Biochemist: The starting design is an antibody Fv against adenosylcobinamide kinase from Bacillaceae, with each chain numbered sequentially. How does it sit?

Target: MHFVTGGAFNGKSNWVKDFYQLEDTPHLWISAYRGAELPAGIVEWEKKDVVVLEGMELWLKSMAGTSLDVREQWQTFLQAWKSWERGAEGRMLILIGSDITKGIVPIDAEERKWRDAAGWAFQDTAAAADQVDLVWYGIRQKLK

Starting design: VH: EVQLEQSGAELMKPGASVKISCKATGYTYRGNEIEWIKQRPGHSLEWIGEIFLRFGDTYYNEKVKGKVTFTADASSNTAYMQLSSLTSEDSAVYYCARRFRTTRYWGQGTTLTVSS VL: DIELTQSPATLSVTPGDSVSLSCRASQSVIDELHWYQQKSHESPRLLIKYASELESGIPSRFSGSGSGTDFTLSINSVETEDFGVYFCQQDLQLPYTFGGGTKLDIK

Predicted starting complex, target first:
Amino acid sequence: MHFVTGGAFNGKSNWVKDFYQLEDTPHLWISAYRGAELPAGIVEWEKKDVVVLEGMELWLKSMAGTSLDVREQWQTFLQAWKSWERGAEGRMLILIGSDITKGIVPIDAEERKWRDAAGWAFQDTAAAADQVDLVWYGIRQKLK
Amino acid sequence: EVQLEQSGAELMKPGASVKISCKATGYTYRGNEIEWIKQRPGHSLEWIGEIFLRFGDTYYNEKVKGKVTFTADASSNTAYMQLSSLTSEDSAVYYCARRFRTTRYWGQGTTLTVSS
Amino acid sequence: DIELTQSPATLSVTPGDSVSLSCRASQSVIDELHWYQQKSHESPRLLIKYASELESGIPSRFSGSGSGTDFTLSINSVETEDFGVYFCQQDLQLPYTFGGGTKLDIK
Repeated sequence: MHFVTGGAFNGKSNWVKDFYQLEDTPHLWISAYRGAELPAGIVEWEKKDVVVLEGMELWLKSMAGTSLDVREQWQTFLQAWKSWERGAEGRMLILIGSDITKGIVPIDAEERKWRDAAGWAFQDTAAAADQVDLVWYGIRQKLK
Repeated sequence: EVQLEQSGAELMKPGASVKISCKATGYTYRGNEIEWIKQRPGHSLEWIGEIFLRFGDTYYNEKVKGKVTFTADASSNTAYMQLSSLTSEDSAVYYCARRFRTTRYWGQGTTLTVSS
Repeated sequence: DIELTQSPATLSVTPGDSVSLSCRASQSVIDELHWYQQKSHESPRLLIKYASELESGIPSRFSGSGSGTDFTLSINSVETEDFGVYFCQQDLQLPYTFGGGTKLDIK
């Protein structure tokens, strides 16, 4: 699993497309920014070796608004995604998320819950990933 | 099919510089970075660092900063490692590898001997 | 840096013996510990990934166990082709590191 993070609009998606040469690679691209729900069923992924999940922070925001156990729910999704990836040689899961934990702590309790949930989820995702990259303005920094 | 072919063995004098090449063949989304790994005779493997072949982004193990320089030629899919100010401690087999998740596709190794 | 300490340094056995090789990490690597075999004049070969997952094409007499800081590679009924050096390796944290190796010799 490859976790790609950084600030919003920092070129993460274009960097991923270029890094993996996705113009020439059969893949699934699932984006929260295009209104896709967080994938619960991964059976349709079996026809593609490469899957990109974009907009991690938006899915976490939705979960924080409707769930008390966001971190545990996210950990469950991480395990399901890792199991899919390990189920066949050549599978690659790429997870793209904007880091929303920088700056001043929000006064609004719902935004604070979202920021806390994202912080824990990013930490858990970084621990689960084989590779972690920070991207800003198209410039990468390898973290793992 | 991903294959890595390394340049041949080198015999060098102390204080010299050497450049080892690693040519990647078989284009795929698997392993877009070239890793470099050192193994001295009778010693374990030491991860030196890596280079992203297409854009030349590098990461170095802090233990080798100032000793090694990675470069790449994207048009020939070839990565290079230059070692400077050679000493007898630089005598080793040097591997390049492409990493895909936890799997590595290894080159055949390049033996460097530094002899006074 | 995460240090990996392997023991014993050398293990002399006859074919048919069962052996266990130890790897200890200086801090938790969770399950991101992998085992390699290296024969003379060859590149390393991946045997076990994620502490216990057998790599495709590796004989089932190899197995791995452990998590956190303490890991074991087991070979049930050693064959003559198994002699060589075994390394553990971690991918949890940069720089990636290898253990000092265990040499498996014929007695």

Structural biologist: The heavy chain covers target Phe19 and Met92 and places acidic side chains against target Arg140 and Lys142. The light chain meets target Arg86, Asp130 and Lys144. All structures and binding effects here come from computation rather than measurement.

Biochemist: What does heavy-chain p.Gly31Asn/p.Phe52His do?

Structural biologist: It is predicted to be damaging. Position 31 makes no lasting contact either way. His52 still rests on target Phe19 and adds a backbone hydrogen bond there, but heavy-chain Glu33 loses its salt bridge to target Lys142. The start remains the working design.

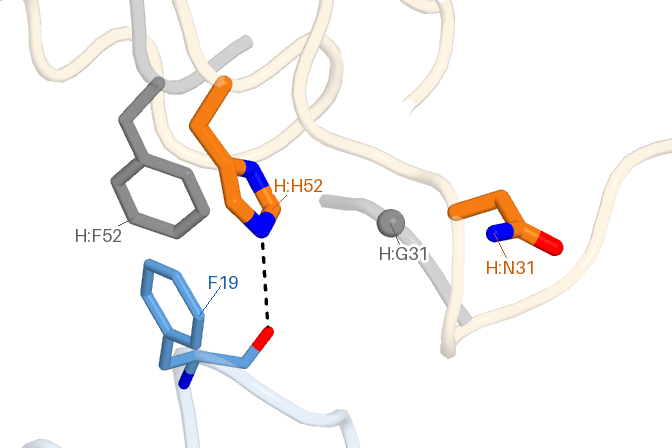
Heavy-chain p.Gly31Asn/p.Phe52His near target Phe19, with old side chains gray, new ones orange and target residues blue. The close-ups each come from a single predicted structure, whose polar contacts are dashed; the text goes by what most predictions agree on, which may be fewer bonds.

Biochemist: And heavy-chain p.Tyr59Phe with light-chain p.Glu53Ser?

Structural biologist: This pair is also predicted to be damaging. Tyr59 only grazes target Lys142, and Phe59 loses that touch. Short, neutral Ser53 cannot replace the glutamate's salt bridge to target Arg86, plausibly the greater cost.

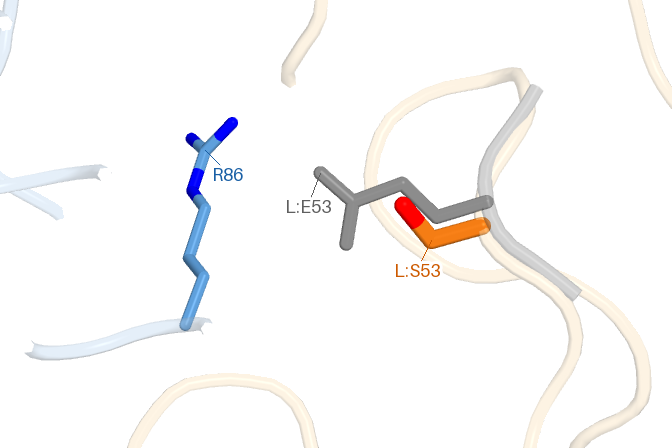
Light-chain p.Glu53Ser near target Arg86.

Biochemist: What about heavy-chain p.Asn32Tyr/p.Asp57Thr/p.Tyr59Asn with light-chain p.Asp91Phe?

Structural biologist: The predicted damage is severe, leaving no reliable pose. In the working design, Asn32 hydrogen-bonds to target Phe19's backbone, Asp57 lies against target Arg140, and Tyr59 and Asp91 brush target lysines. Removing two acids near basic residues may hurt, but no mutation is isolated.

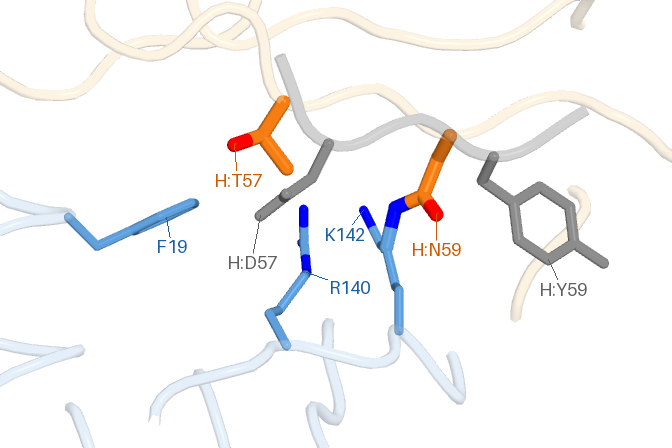
Heavy-chain p.Asp57Thr/p.Tyr59Asn with target Phe19, Arg140 and Lys142.

Biochemist: How does heavy-chain p.Tyr29Ser/p.Tyr59Phe/p.Arg101Tyr fare with light-chain p.Tyr50Glu?

Structural biologist: It is predicted to be very damaging, again without a trustworthy pose. It removes Tyr29's packing on target Tyr20, Arg101's hydrogen bonds to the backbone of target Glu85 and Arg91, and Tyr50's hydrogen bond to target Asp130, which a glutamate might repel.

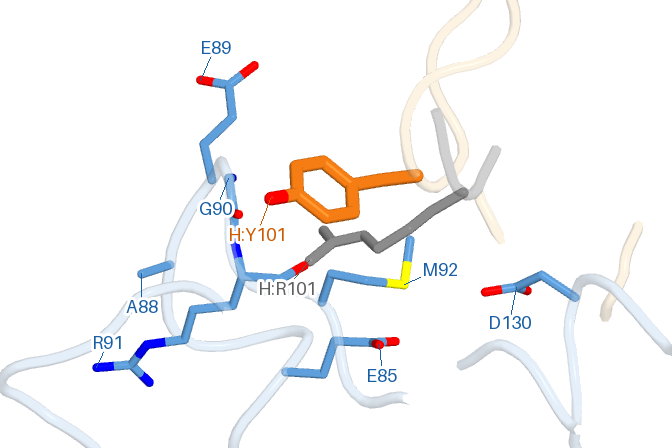
Heavy-chain p.Arg101Tyr, laid onto the earlier pose, near target Glu85, Arg91 and Met92.

Biochemist: And heavy-chain p.Asn32His/p.Phe100Ser?

Structural biologist: Severely damaging, the predictions say, and the placement becomes uncertain. Asn32 ordinarily contacts target Phe19, while Phe100 covers target Gly90 and Met92. Either replacement, or their combination, could be responsible.

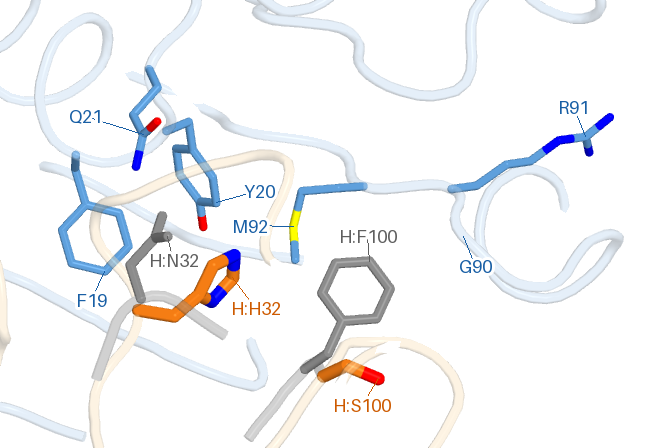
Heavy-chain p.Asn32His/p.Phe100Ser, laid onto the earlier pose, near target Phe19, Gly90 and Met92.

Biochemist: What happens with heavy-chain p.Asp57Glu/p.Phe100Ile?

Structural biologist: That is predicted to be strongly damaging too. Glutamate lengthens the acid beside target Arg140, and isoleucine puts a branched chain in place of the ring on target Met92. Without a dependable pose, the cause stays unclear, and the working design is unchanged.

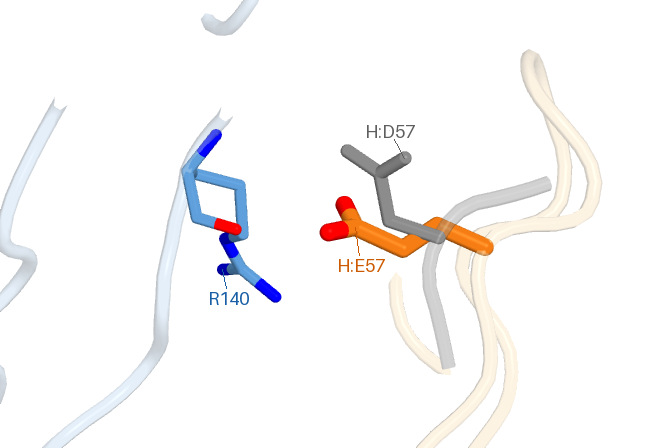
Heavy-chain p.Asp57Glu beside target Arg140.

Biochemist: What of heavy-chain p.Asn32Gln/p.Arg54His/p.Phe55Tyr with light-chain p.Leu92Gly?

Structural biologist: This step is predicted to be advantageous and becomes the working design. Phe55 simply rests on target Asp18, whereas Tyr55, with its hydroxyl, hydrogen-bonds to Asp18 and the Phe19 backbone while packing on Phe19. Heavy-chain Arg30 also gains a salt bridge to target Asp18. Gln32 and His54 give up their predecessors' contacts, and Gly92 remains peripheral. The added polar bonds may explain the gain, but the mutations share the credit.

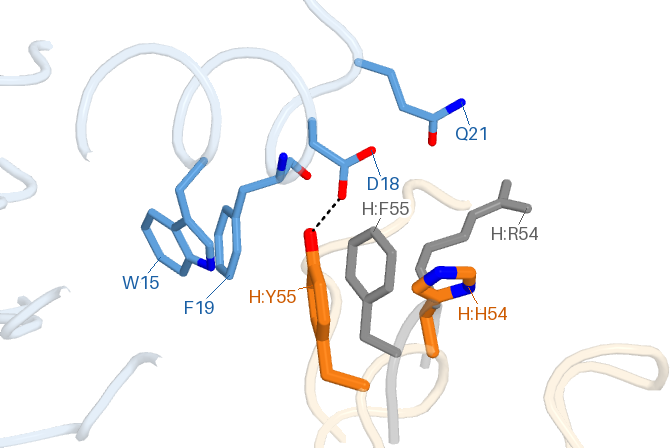
Heavy-chain p.Arg54His/p.Phe55Tyr near target Asp18, Phe19 and Gln21.

Biochemist: And heavy-chain p.Thr102Ala with light-chain p.Glu32Asp?

Structural biologist: These are predicted to be advantageous, and both are kept. Neither residue at 102 holds a contact. The shorter Asp32 makes a salt bridge to target Lys144 that Glu32 lacks at this stage, perhaps helping, although it still sits near the like-charged target Asp130.

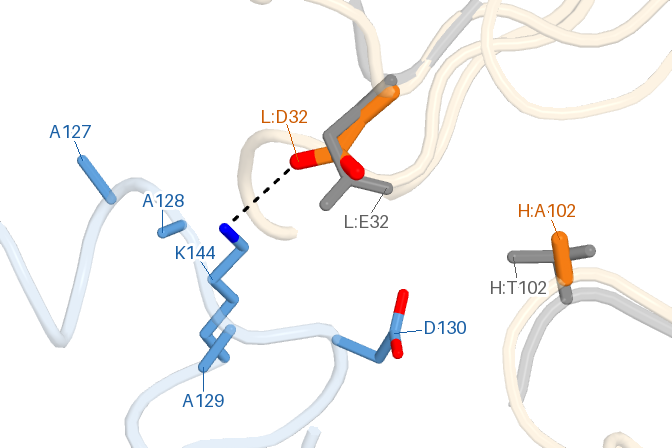
Light-chain p.Glu32Asp and heavy-chain p.Thr102Ala, with target Asp130 and Lys144.

Biochemist: What does light-chain p.Asp32Lys do alone?

Structural biologist: The reversal is predicted to be advantageous and joins the working design. Lys32 gives up the bridge to target Lys144, but lies against target Asp130 and hydrogen-bonds to target Ala128's backbone. Relieving the repulsion between acids probably helps outweigh its new proximity to positive target Arg86.

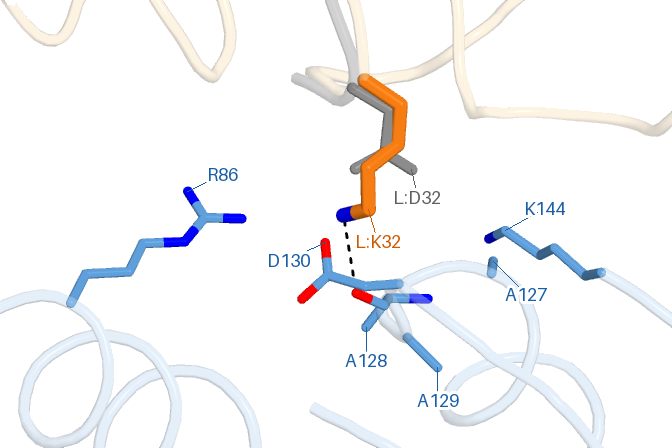
Light-chain p.Asp32Lys among target Arg86, Ala128, Asp130 and Lys144.

Biochemist: How about heavy-chain p.Arg101Tyr with light-chain p.Tyr50Gln?

Structural biologist: They are predicted to be highly damaging. Arg101 donates hydrogen bonds to the backbone of target Glu85, Ala88, Glu89 and Arg91. Tyr101 keeps the packing on target Glu85 and Met92 but trades that network for a bond to target Leu93. Gln50 still reaches target Arg86 and Asp130, though without a ring. Losing the arginine's network seems the likelier cause.

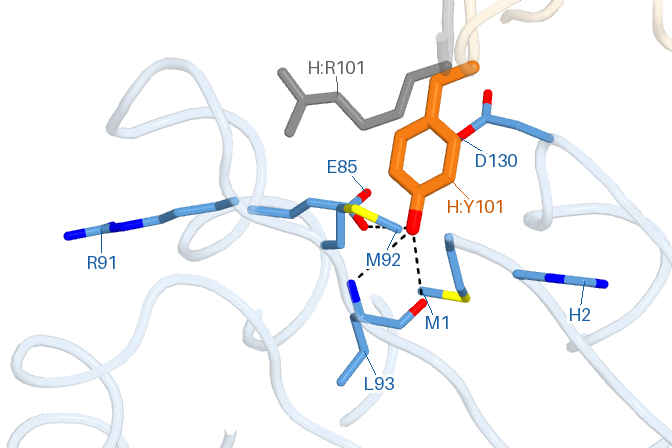
Heavy-chain p.Arg101Tyr near target Glu85, Arg91, Met92 and Leu93.

Biochemist: And heavy-chain p.Phe100Asn?

Structural biologist: It is predicted to be tolerated, with no real gain, so Phe100 stays. Asparagine only skims target Glu89 and Met92, replacing the ring's packing on Gly90 and Met92. Heavy-chain Arg101 gains a salt bridge to target Glu85, possibly compensating. The ring appears dispensable here.

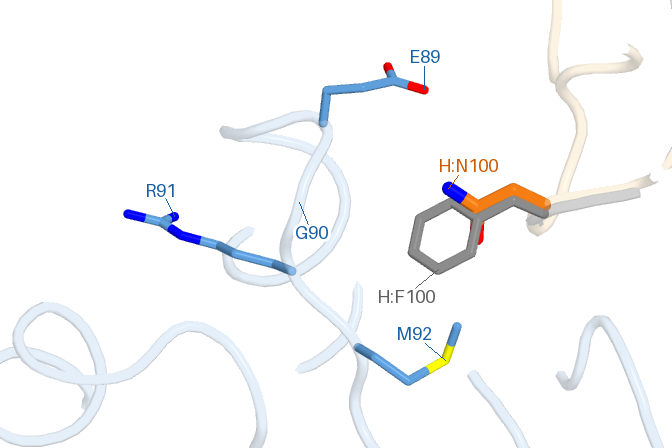
Heavy-chain p.Phe100Asn near target Glu89, Gly90 and Met92.

Biochemist: What about heavy-chain p.Arg30Tyr/p.Phe52His/p.Phe100Leu with light-chain p.Lys32Asp?

Structural biologist: The set is predicted to be damaging. Tyr30 loses arginine's salt bridges to target Asp18 and Glu23. His52 keeps target Phe19 but leaves Arg140 and Lys142, and Leu100 keeps target Gly90 but leaves Met92. Asp32 regains target Lys144 while again facing Asp130. The charge changes are plausible causes.

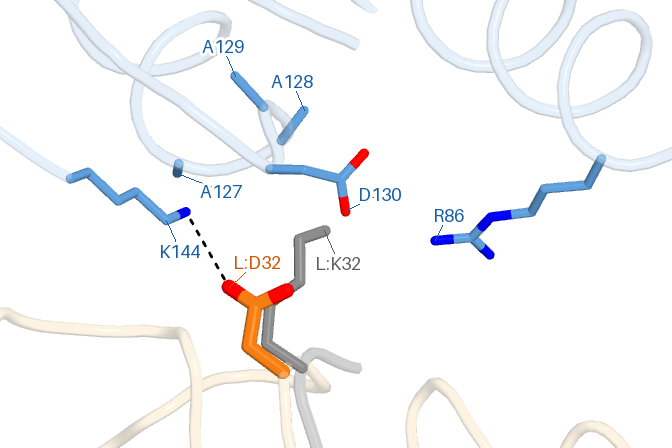
Light-chain p.Lys32Asp near target Ala128, Asp130 and Lys144.

Biochemist: And light-chain p.Asp31Phe/p.Leu94Lys?

Structural biologist: The prediction is heavily damaging, with no credible pose. Phenylalanine cannot make Asp31's salt bridges to target Lys82 and Arg86, and lysine brings positive charge where Leu94 nestles against target Lys142 and Lys144. Both could hurt.

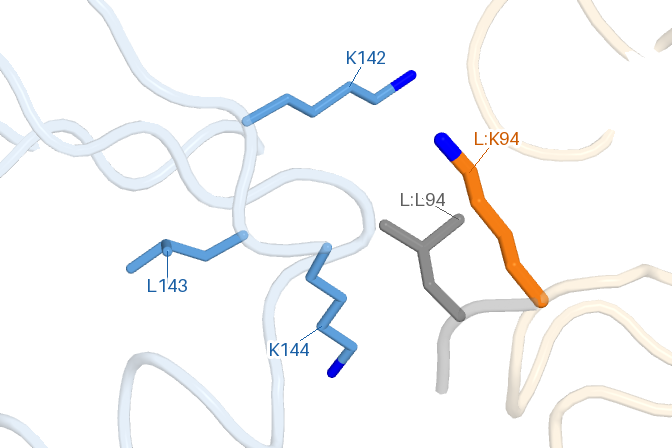
Light-chain p.Leu94Lys beside target Lys142, Leu143 and Lys144.

Biochemist: What does heavy-chain p.Phe52His do by itself?

Structural biologist: Alone, it is predicted to be tolerated, but is not adopted. A hydrogen bond to target Phe19's backbone may offset the lost packing on target Arg140 and Lys142. That suggests its companion mutations mattered in the earlier steps.

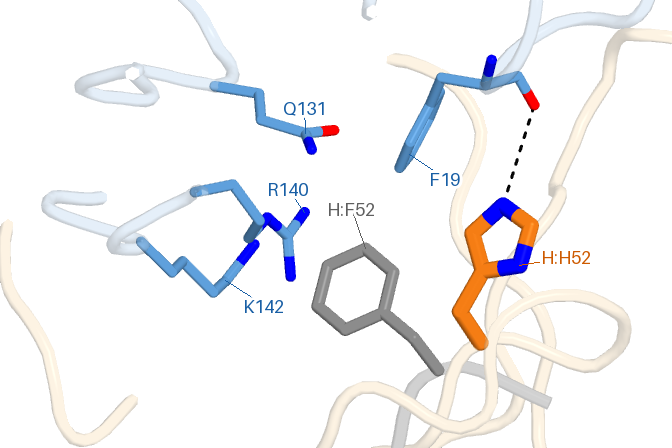
Heavy-chain p.Phe52His with target Phe19, Arg140 and Lys142.

Biochemist: Which design comes out best?

Structural biologist: The one carrying heavy-chain p.Asn32Gln/p.Arg54His/p.Phe55Tyr/p.Thr102Ala and light-chain p.Glu32Lys/p.Leu92Gly. It is predicted to be far better than the start, with a confidently modelled interface.

Final design: VH: EVQLEQSGAELMKPGASVKISCKATGYTYRGQEIEWIKQRPGHSLEWIGEIFLHYGDTYYNEKVKGKVTFTADASSNTAYMQLSSLTSEDSAVYYCARRFRATRYWGQGTTLTVSS VL: DIELTQSPATLSVTPGDSVSLSCRASQSVIDKLHWYQQKSHESPRLLIKYASELESGIPSRFSGSGSGTDFTLSINSVETEDFGVYFCQQDGQLPYTFGGGTKLDIK

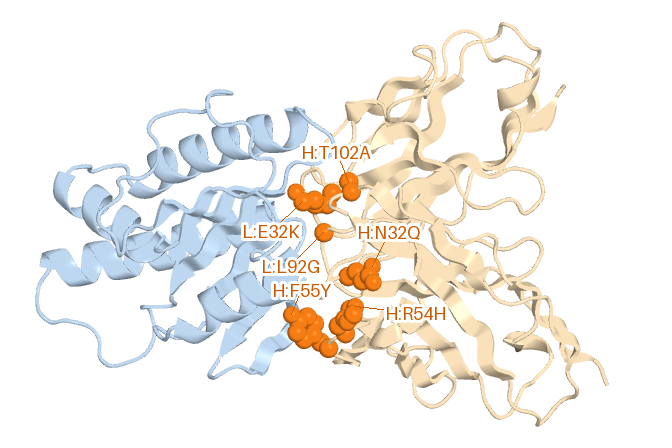
The final complex, with target pale blue, binder pale orange and side chains differing from the start as orange spheres.

Biochemist: So what does this target want?

Structural biologist: The predictions favor matching its charged patches and bonding to its exposed backbone. On the heavy chain, that means Arg30 and Tyr55 at target Asp18 and Phe19, acids at 33, 50 and 57 facing target Arg140 and Lys142, and Arg101 along the target backbone from Glu85 to Arg91. Heavy-chain 52 accepts histidine, and 100 asparagine.

On the light chain, they favor acids at 31 and 53 for target Arg86, Lys32 and Tyr50 beside target Asp130, and neutral Leu94 against the target lysines. Only Lys32's benefit is isolated. The predictions argue against an acid beside target Asp130 and, more tentatively, against replacing heavy-chain Arg101, removing the acids around target Arg86, or adding positive charge near target Lys142 and Lys144.